The target was a DNA-binding helix-turn-helix protein from unclassified Veillonella.

Target sequence: MGTHLQSMESMPEYEEFCICLGRKIAWVRRCQGLSQKELSKRCGISPSYLAKIEGAKGSLGTSVQVLYLIAKTLQVDVATLVCHDEIDYQRVRMYKIKQRVMGYESNQLH

Starting nanobody, numbered sequentially along the chain: QVQLQESGGGLVQAGGSLRLSCAASGNIFIIPGMGWYRQAPGKEREFVAAILSARSTIYADSVKGRFTISRDNAKNTVYLQMNSLKPEDTAVYYCASESFDYWGQGTQVTVSS

This is the structural model for those sequences.
């Protein structure tokens, strides 16, 4: 009989985590009045790379070092960027369902 | 269309407390995050606090530890509890959506020394 490891029951899918992380980075950045160009310059990354992080393109992760620099520049704790609650994830899941419905309708109209 | 309405402002002595409310109505599903901003006479509008959810809150350094932002999703209302108020906190306080497309009309907070 094999060993069964209990997984964390509330842990989100990695794609969902990346979307929530990117949304929160963008939100905090906008609250601080910073453009993507300004934030990326201070973090030593390209604006294109920051845009990919904020949009979670391809479930792109980033290094702990880049997250630290983003958090420091935005004057928040790293925990603020990475801690999401169930409401945050519900909004992401609802957005994904809505996008699939819209995509299905578009394919039916060709 | 979303409409935002602030309330709870007023005159208070230094060290006192106030609780601001921002009630949202209309198509609120397009506004996942809400924030508070303030503008003192002759100064630029500045960020105070913002919330997406109970664990997704941020504060300006000048108000950390004194102000608490919270949200009642059933009432579509965001609150700003302001404690240990200082004369420097005197301003018109505005609530706004995260996109800055929707703003309230503002509520005056005056802290006397």
């Amino acid at each position: 009989m094999g060993t069964h490891l209990q997984s964390m029951e509330s842990m989100p899918e990695y794609e969902e985590f990346c979307i929530c992380l990117g949304r929160k980075i963008a939100w905090v950045r906008r609250c601080q009045g910073l453009s993507q160009k300004e934030l990326s310059k201070r973090c030593g990354i390209s604006p294109s790379y920051l845009a990919k992080i904020e949009g979670a393109k391809g479930s792109l992760g980033t290094s702990v070092q880049v997250l630290y620099l983003i958090a420091k520049t935005l004057q928040v704790d790293v925990a603020t960027l990475v801690c999401h609650d169930e409401i945050d994830y519900q909004r992401v899941r609802m957005y994904k369902i809505k996008q699939r419905v819209m995509g299905y309708e578009s394919n039916q109209l060709h | 269309q979303v409409q935002l309405q602030e309330s709870g402002g007023g005159l208070v002595q230094a060290g006192g407390s106030l609780r601001l409310s921002c009630a949202a109505s209309g198509n609120i599903f397009i506004i996942p995050g809400m924030g508070w901003y303030r503008q003192a006479p002759g100064k630029e509008r500045e960020f105070v606090a913002a919330i997406l959810s109970a664990r997704s809150t941020i504060y300006a350094d000048s108000v950390k530890g004194r102000f608490t932002i919270s949200r009642d999703n059933a009432k579509n209302t965001v609150y700003l509890q302001m404690n240990s108020l200082k004369p420097e906190d005197t301003a018109v306080y505005y609530c706004a959506s995260e996109s800055f497309d929707y703003w309230g009309q503002g509520t005056q907070v005056t802290v006397s020394s």

All structures and binding outcomes here were computed, and none was measured experimentally.

## Trial 1: A54→E

When A54→E was introduced into CDR2 of the starting design, predicted binding held steady. Glutamate kept the backbone hydrogen bond to target D85 and added packing against it, but brought two negative charges together, effects that may have cancelled. The starting design remained the incumbent.

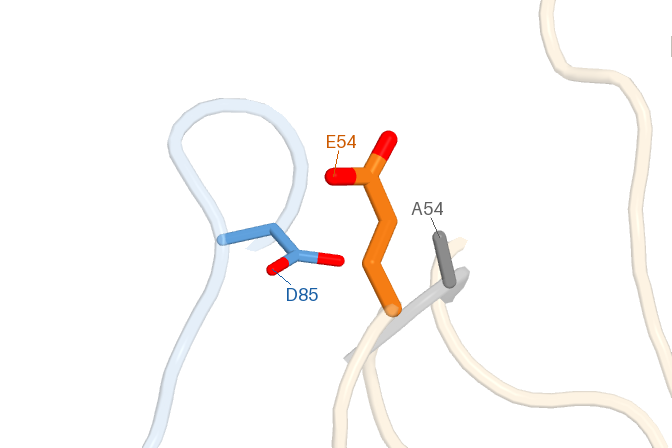
A54→E beside target D85, with the old side chain gray, the new one orange and target residues blue. The close-ups each come from a single predicted structure, whose polar contacts are dashed; the description keeps to bonds found in a majority of the models.

## Trial 2: P32→I and L52→S

The P32→I, L52→S variant was predicted to bind far worse. Binder P32 had contacted target R91, and binder L52 had rested on target W27. The variant could not be placed reliably. Losing leucine's hydrophobic surface was a plausible cause, though neither change was isolated.

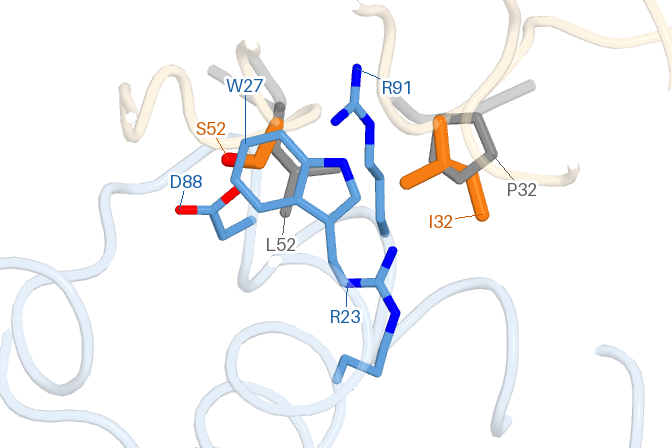
L52→S and P32→I overlaid on the earlier pose, with target W27 and R91.

## Trial 3: S56→L

The S56→L mutant looked like a step backward in predicted binding. Serine had hydrogen-bonded to target K24, which a leucine side chain cannot do. That loss may have mattered, but no dependable structure emerged to confirm it.

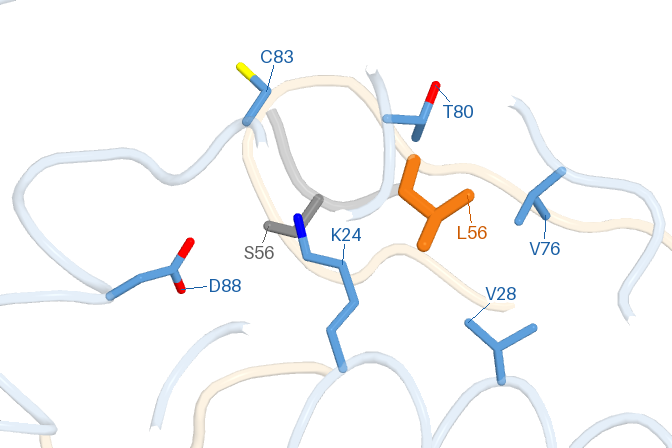
S56→L near target K24, V28 and T80.

## Trial 4: A54→Y and E98→R

The computed effect of A54→Y with E98→R was a large loss of binding. In CDR3, E98 had lain against target W27 and formed a salt bridge with target R30. Arginine could have turned that attraction into repulsion, but the binding mode was unresolved, and tyrosine's bulk near target D85 may also have contributed.

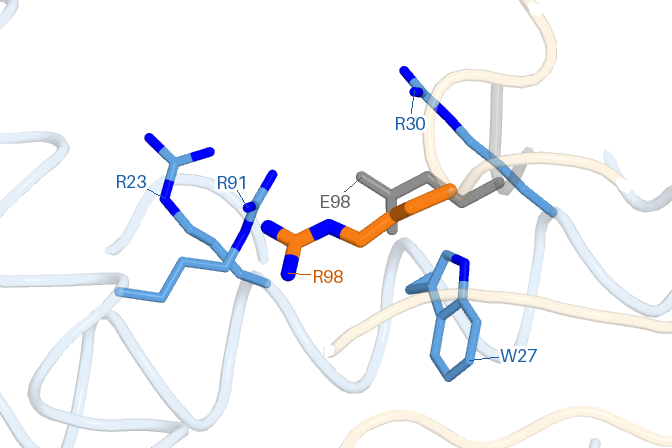
E98→R with target R23, W27, R30 and R91.

## Trial 5: I51→L and E98→I

Given I51→L and E98→I, predicted binding dropped sharply. Binder I51 had only grazed target W27, while isoleucine at binder position 98 could not preserve the salt bridge to target R30. Without a trustworthy pose, or either change tried alone, their contributions stayed unknown.

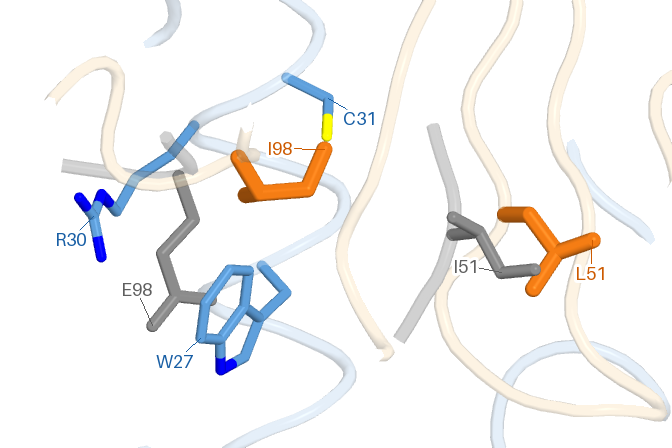
E98→I and I51→L with target W27, R30 and C31.

## Trial 6: S56→T and S99→A

When S56→T and S99→A were introduced, predicted binding improved. Threonine kept the hydrogen bond to target K24 and added packing against target K24 and W27, consistent with retaining a hydroxyl while gaining a methyl group. Binder position 99 made no lasting contact before or after, though an indirect contribution remained possible. Both changes entered the incumbent.

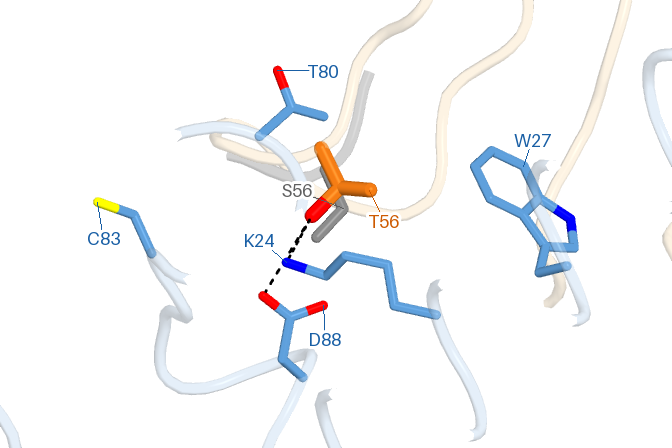
S56→T with target K24 and W27.

## Trial 7: I51→S and F100→L

The I51→S, F100→L variant was modelled as binding worse. Local contacts hardly differed: serine still brushed target W27, and leucine lay against target R30 as phenylalanine had. Elsewhere some packing was gained, but binder L52 lost target R91 and binder S53 lost target D85 and I87, suggesting a disturbed CDR2.

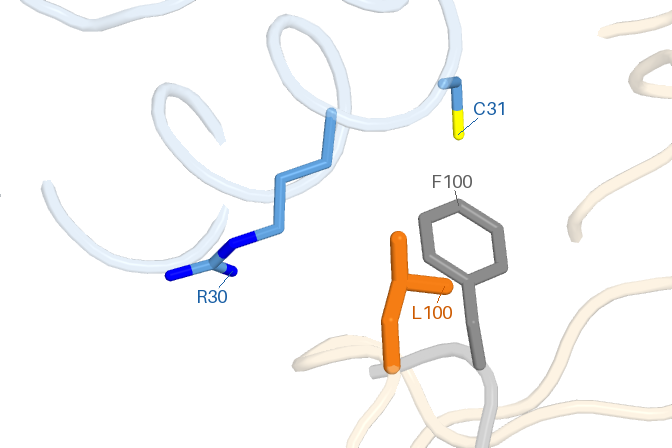
F100→L beside target R30 and C31.

## Trial 8: A54→D

The A54→D mutant looked like a long step backward in predicted binding. Alanine's backbone had hydrogen-bonded to target D85, whereas the variant had no reliable placement. Repulsion alone was an incomplete explanation, since glutamate had been tolerated in the starting design. The shorter aspartate may have been less able to turn its charge away.

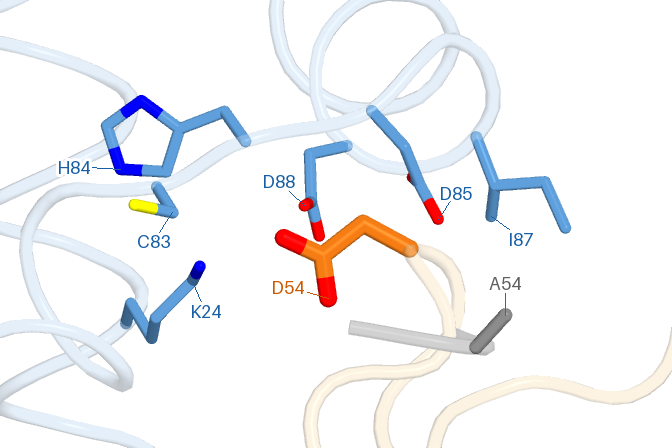
A54→D overlaid on the earlier pose, with target D85 and D88.

## Trial 9: I31→Y and T56→W

The effect of I31→Y with T56→W was much weaker predicted binding. Binder I31 had made a backbone hydrogen bond to target R91, and binder T56 had fitted against target K24 and W27. The new arrangement was uncertain. Tryptophan removed the hydroxyl, as leucine had earlier, and either aromatic group could have crowded the interface.

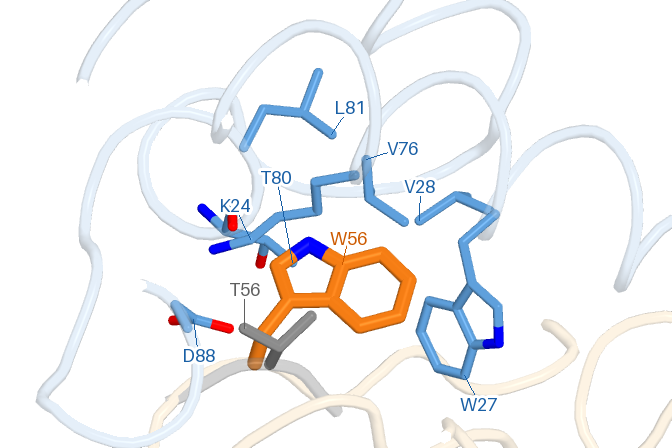
T56→W overlaid on the earlier pose, with target K24, W27 and T80.

## Trial 10: T57→N

Given T57→N, computed binding fell steeply. Threonine had only skimmed target T80, and asparagine made no persistent contact. The nanobody shifted, however, separating its L52 from target R91 and its S53 from target D85 and I87. The β-branched threonine may have supported the shape of CDR2.

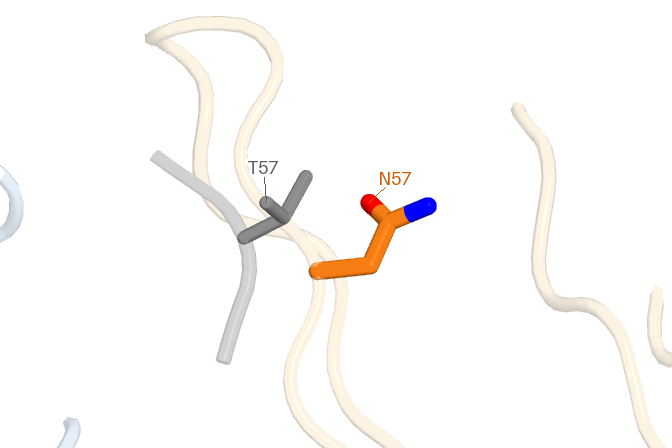
T57→N, with no target residue near enough to be drawn.

## Trial 11: P32→Y

When P32→Y was introduced into CDR1, predicted binding improved. Proline had by then been in only marginal contact with target R91, and tyrosine lightly touched both target R91 and K98. Binder R55 lost its packing against target C83. These contacts did not explain the gain. Y32 joined T56 and A99 in the incumbent.

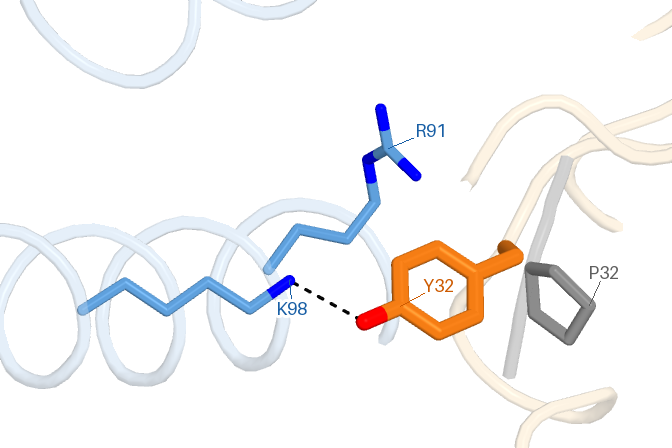
P32→Y with target R91 and K98.

## Trial 12: I51→A

The I51→A variant was predicted to bind far worse. Both side chains merely grazed target W27, yet the binder moved. Its F47, L52 and S53 lost contacts with target Q32, R91 and D85, respectively, while its E98 gained a salt bridge to target R23. Isoleucine probably braced CDR2 from within the nanobody.

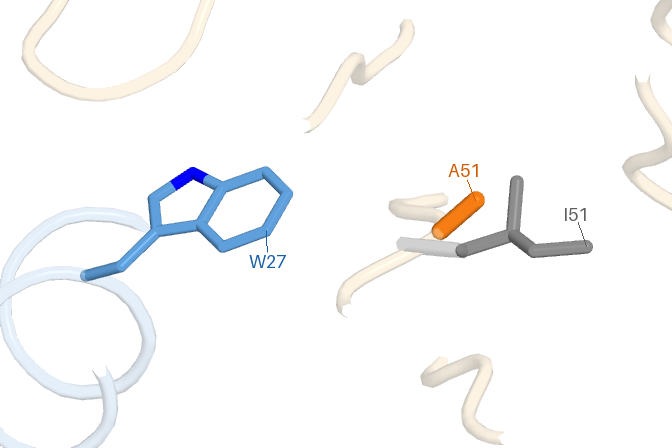
I51→A near target W27.

## Trial 13: Y32→N

The Y32→N mutant looked like a major setback for predicted binding. Asparagine kept the faint contact with target R91 but not that with target K98. The pose changed, and binder I31 lost its backbone hydrogen bond to target R91, suggesting that tyrosine had helped position CDR1.

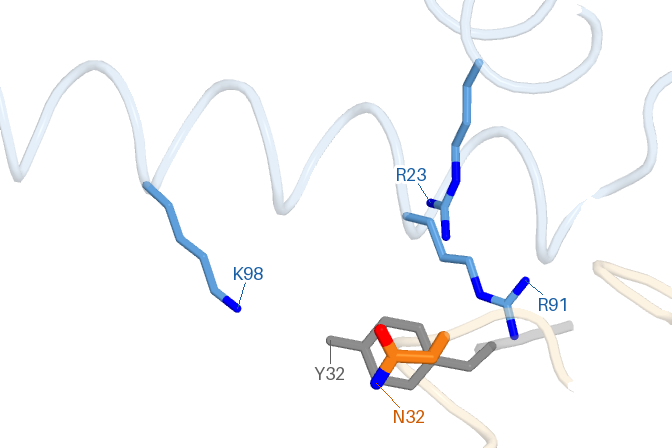
Y32→N with target R23, R91 and K98.

## Trial 14: I31→V and E98→Y

The modelled effect of I31→V with E98→Y was reduced binding. Valine kept the backbone hydrogen bond to target R91 and packed there instead of against target M94. Tyrosine gave up glutamate's salt bridges to target R30 and R91 for glancing contacts. Lost charge pairing seemed the likelier cause, though the changes were not separated.

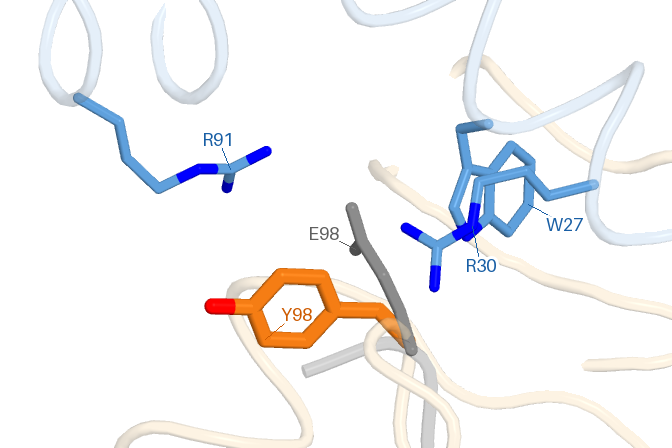
E98→Y with target W27, R30 and R91.

## Trial 15: Y32→E and L52→Q

Given Y32→E and L52→Q, expected binding dropped. Glutamate only brushed target R91, forming no salt bridge. Glutamine retained contact with target W27 and hydrogen-bonded to target K24, but lacked leucine's packing against target I87 and R91. The polar bond may have been a poor exchange for that nonpolar fit.

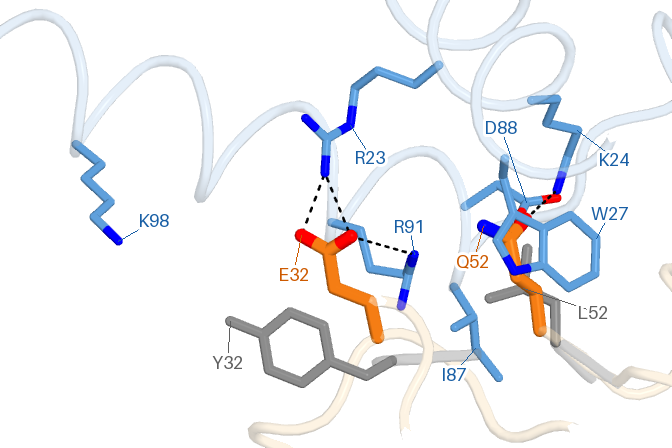
L52→Q and Y32→E with target K24, W27, I87 and R91.

## Trial 16: I51→L and F100→L

When I51→L and F100→L were introduced, predicted binding declined greatly. Binder I51 had scarcely reached target W27, and binder F100 no longer had a stable contact. No credible pose resulted, so contacts offered no explanation, although the outcome fitted a structural role for I51.

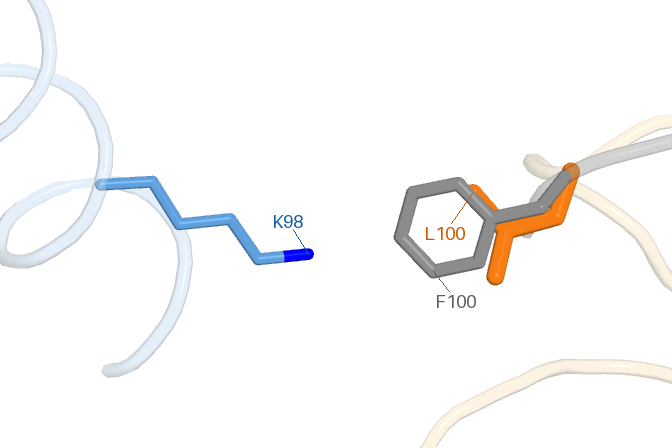
F100→L overlaid on the earlier pose, with target K98.

## Trial 17: Y32→W and I51→F

The Y32→W, I51→F variant was computed to bind far worse. Both positions gained on their faint contacts: tryptophan lay against target R91, and phenylalanine made a backbone hydrogen bond to target W27. However, the nanobody shifted and its L52 left target W27 and R91. The added bulk may have displaced more useful packing.

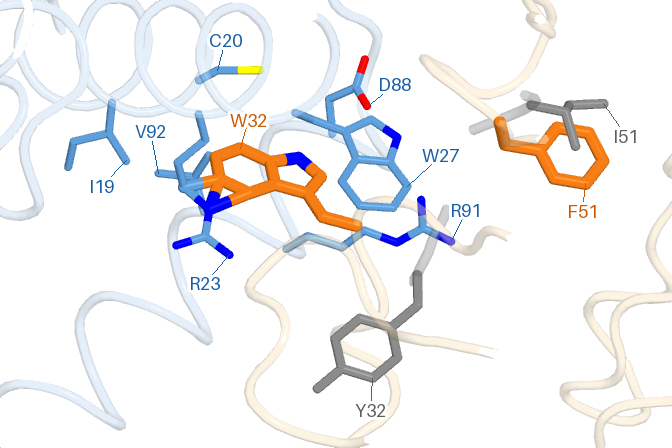
Y32→W and I51→F with target R23, W27 and R91.

## Trial 18: R55→L and F100→R

The R55→L, F100→R mutant looked like an improvement in predicted binding. Leucine settled against target D85, which the old arginine had hardly reached. Binder R100 hydrogen-bonded to the backbone of target R30 and C31, where phenylalanine had made no steady contact, and binder A99 now packed against both. Arginine plausibly suited the exposed carbonyls near that helix's end, but neither change was tested alone. Both entered the incumbent.

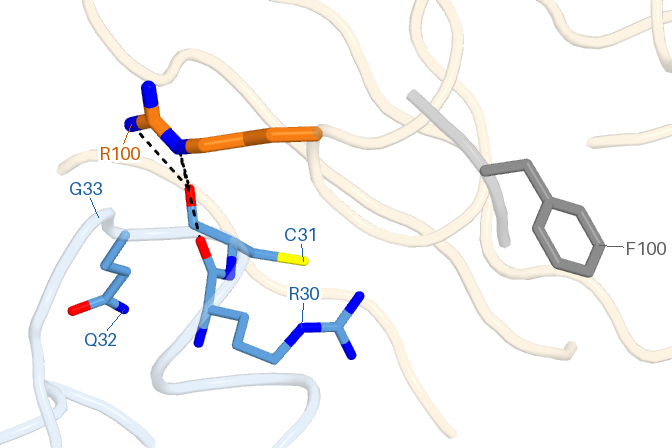
F100→R with target R30 and C31, the old binder overlaid on the new pose.

## Trial 19: I30→V and L52→Y

The effect of I30→V with L52→Y was a large fall in predicted binding. Valine lost a slight contact with target I87. Tyrosine kept packing against target W27 and R91 and hydrogen-bonded to the latter, but exchanged target I87 for D88. Binder I31 also lost target Q90. Poorer nonpolar fit along that helix may have outweighed the new bond.

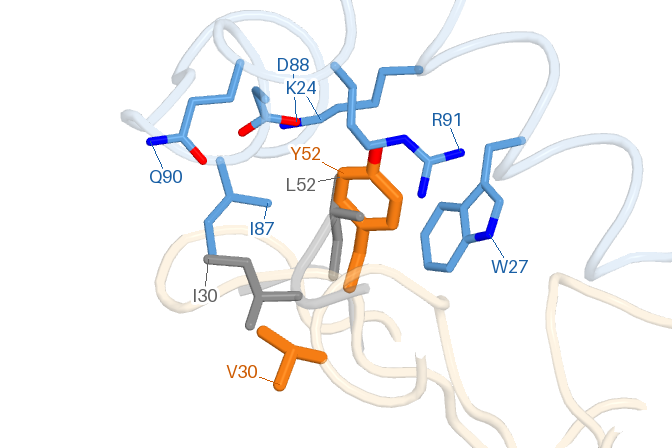
L52→Y and I30→V with target W27, I87, D88 and R91.

## What the predictions favored

The best design came from trial 18, carried P32→Y, R55→L, S56→T, S99→A and F100→R, and was predicted to bind far better than the start.

Final sequence: QVQLQESGGGLVQAGGSLRLSCAASGNIFIIYGMGWYRQAPGKEREFVAAILSALTTIYADSVKGRFTISRDNAKNTVYLQMNSLKPEDTAVYYCASEARDYWGQGTQVTVSS

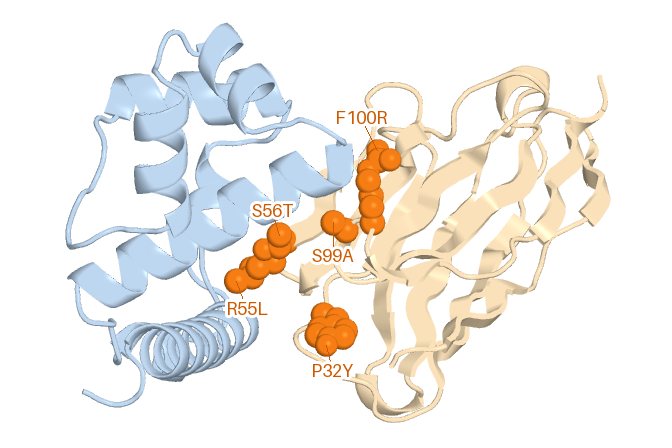
The final complex, with the target pale blue, the binder pale orange and side chains differing from the start as orange spheres.

The confidently modelled interface centered on nonpolar packing. Binder A50, L52 and I58 covered target W27, with L52 also reaching target I87 and R91, and binder F47 and I58 met target C31. The predictions favored keeping leucine at binder position 52, although its replacements always came with another change. In CDR1, I31 lay against target Q90 and M94.

Polar contacts surrounded this patch. The predictions favored a small hydroxyl-bearing residue at binder position 56 for target K24, and glutamate at 98, which finally paired with target R91. Binder S53 hydrogen-bonded to target D85, and binder D101 paired with target R30. Binder L55 and R100 were favored together, supplying packing against target D85 and hydrogen bonds to the target backbone. Framework Y37, D61 and K64 added further hydrogen bonds.

The predictions disfavored aspartate at binder position 54, and variants that put large hydrophobic residues at 56 or removed the acid at 98. They also favored preserving binder Y32, I51 and T57. These hardly touched the target, yet a single change at each shifted the pose and greatly weakened predicted binding.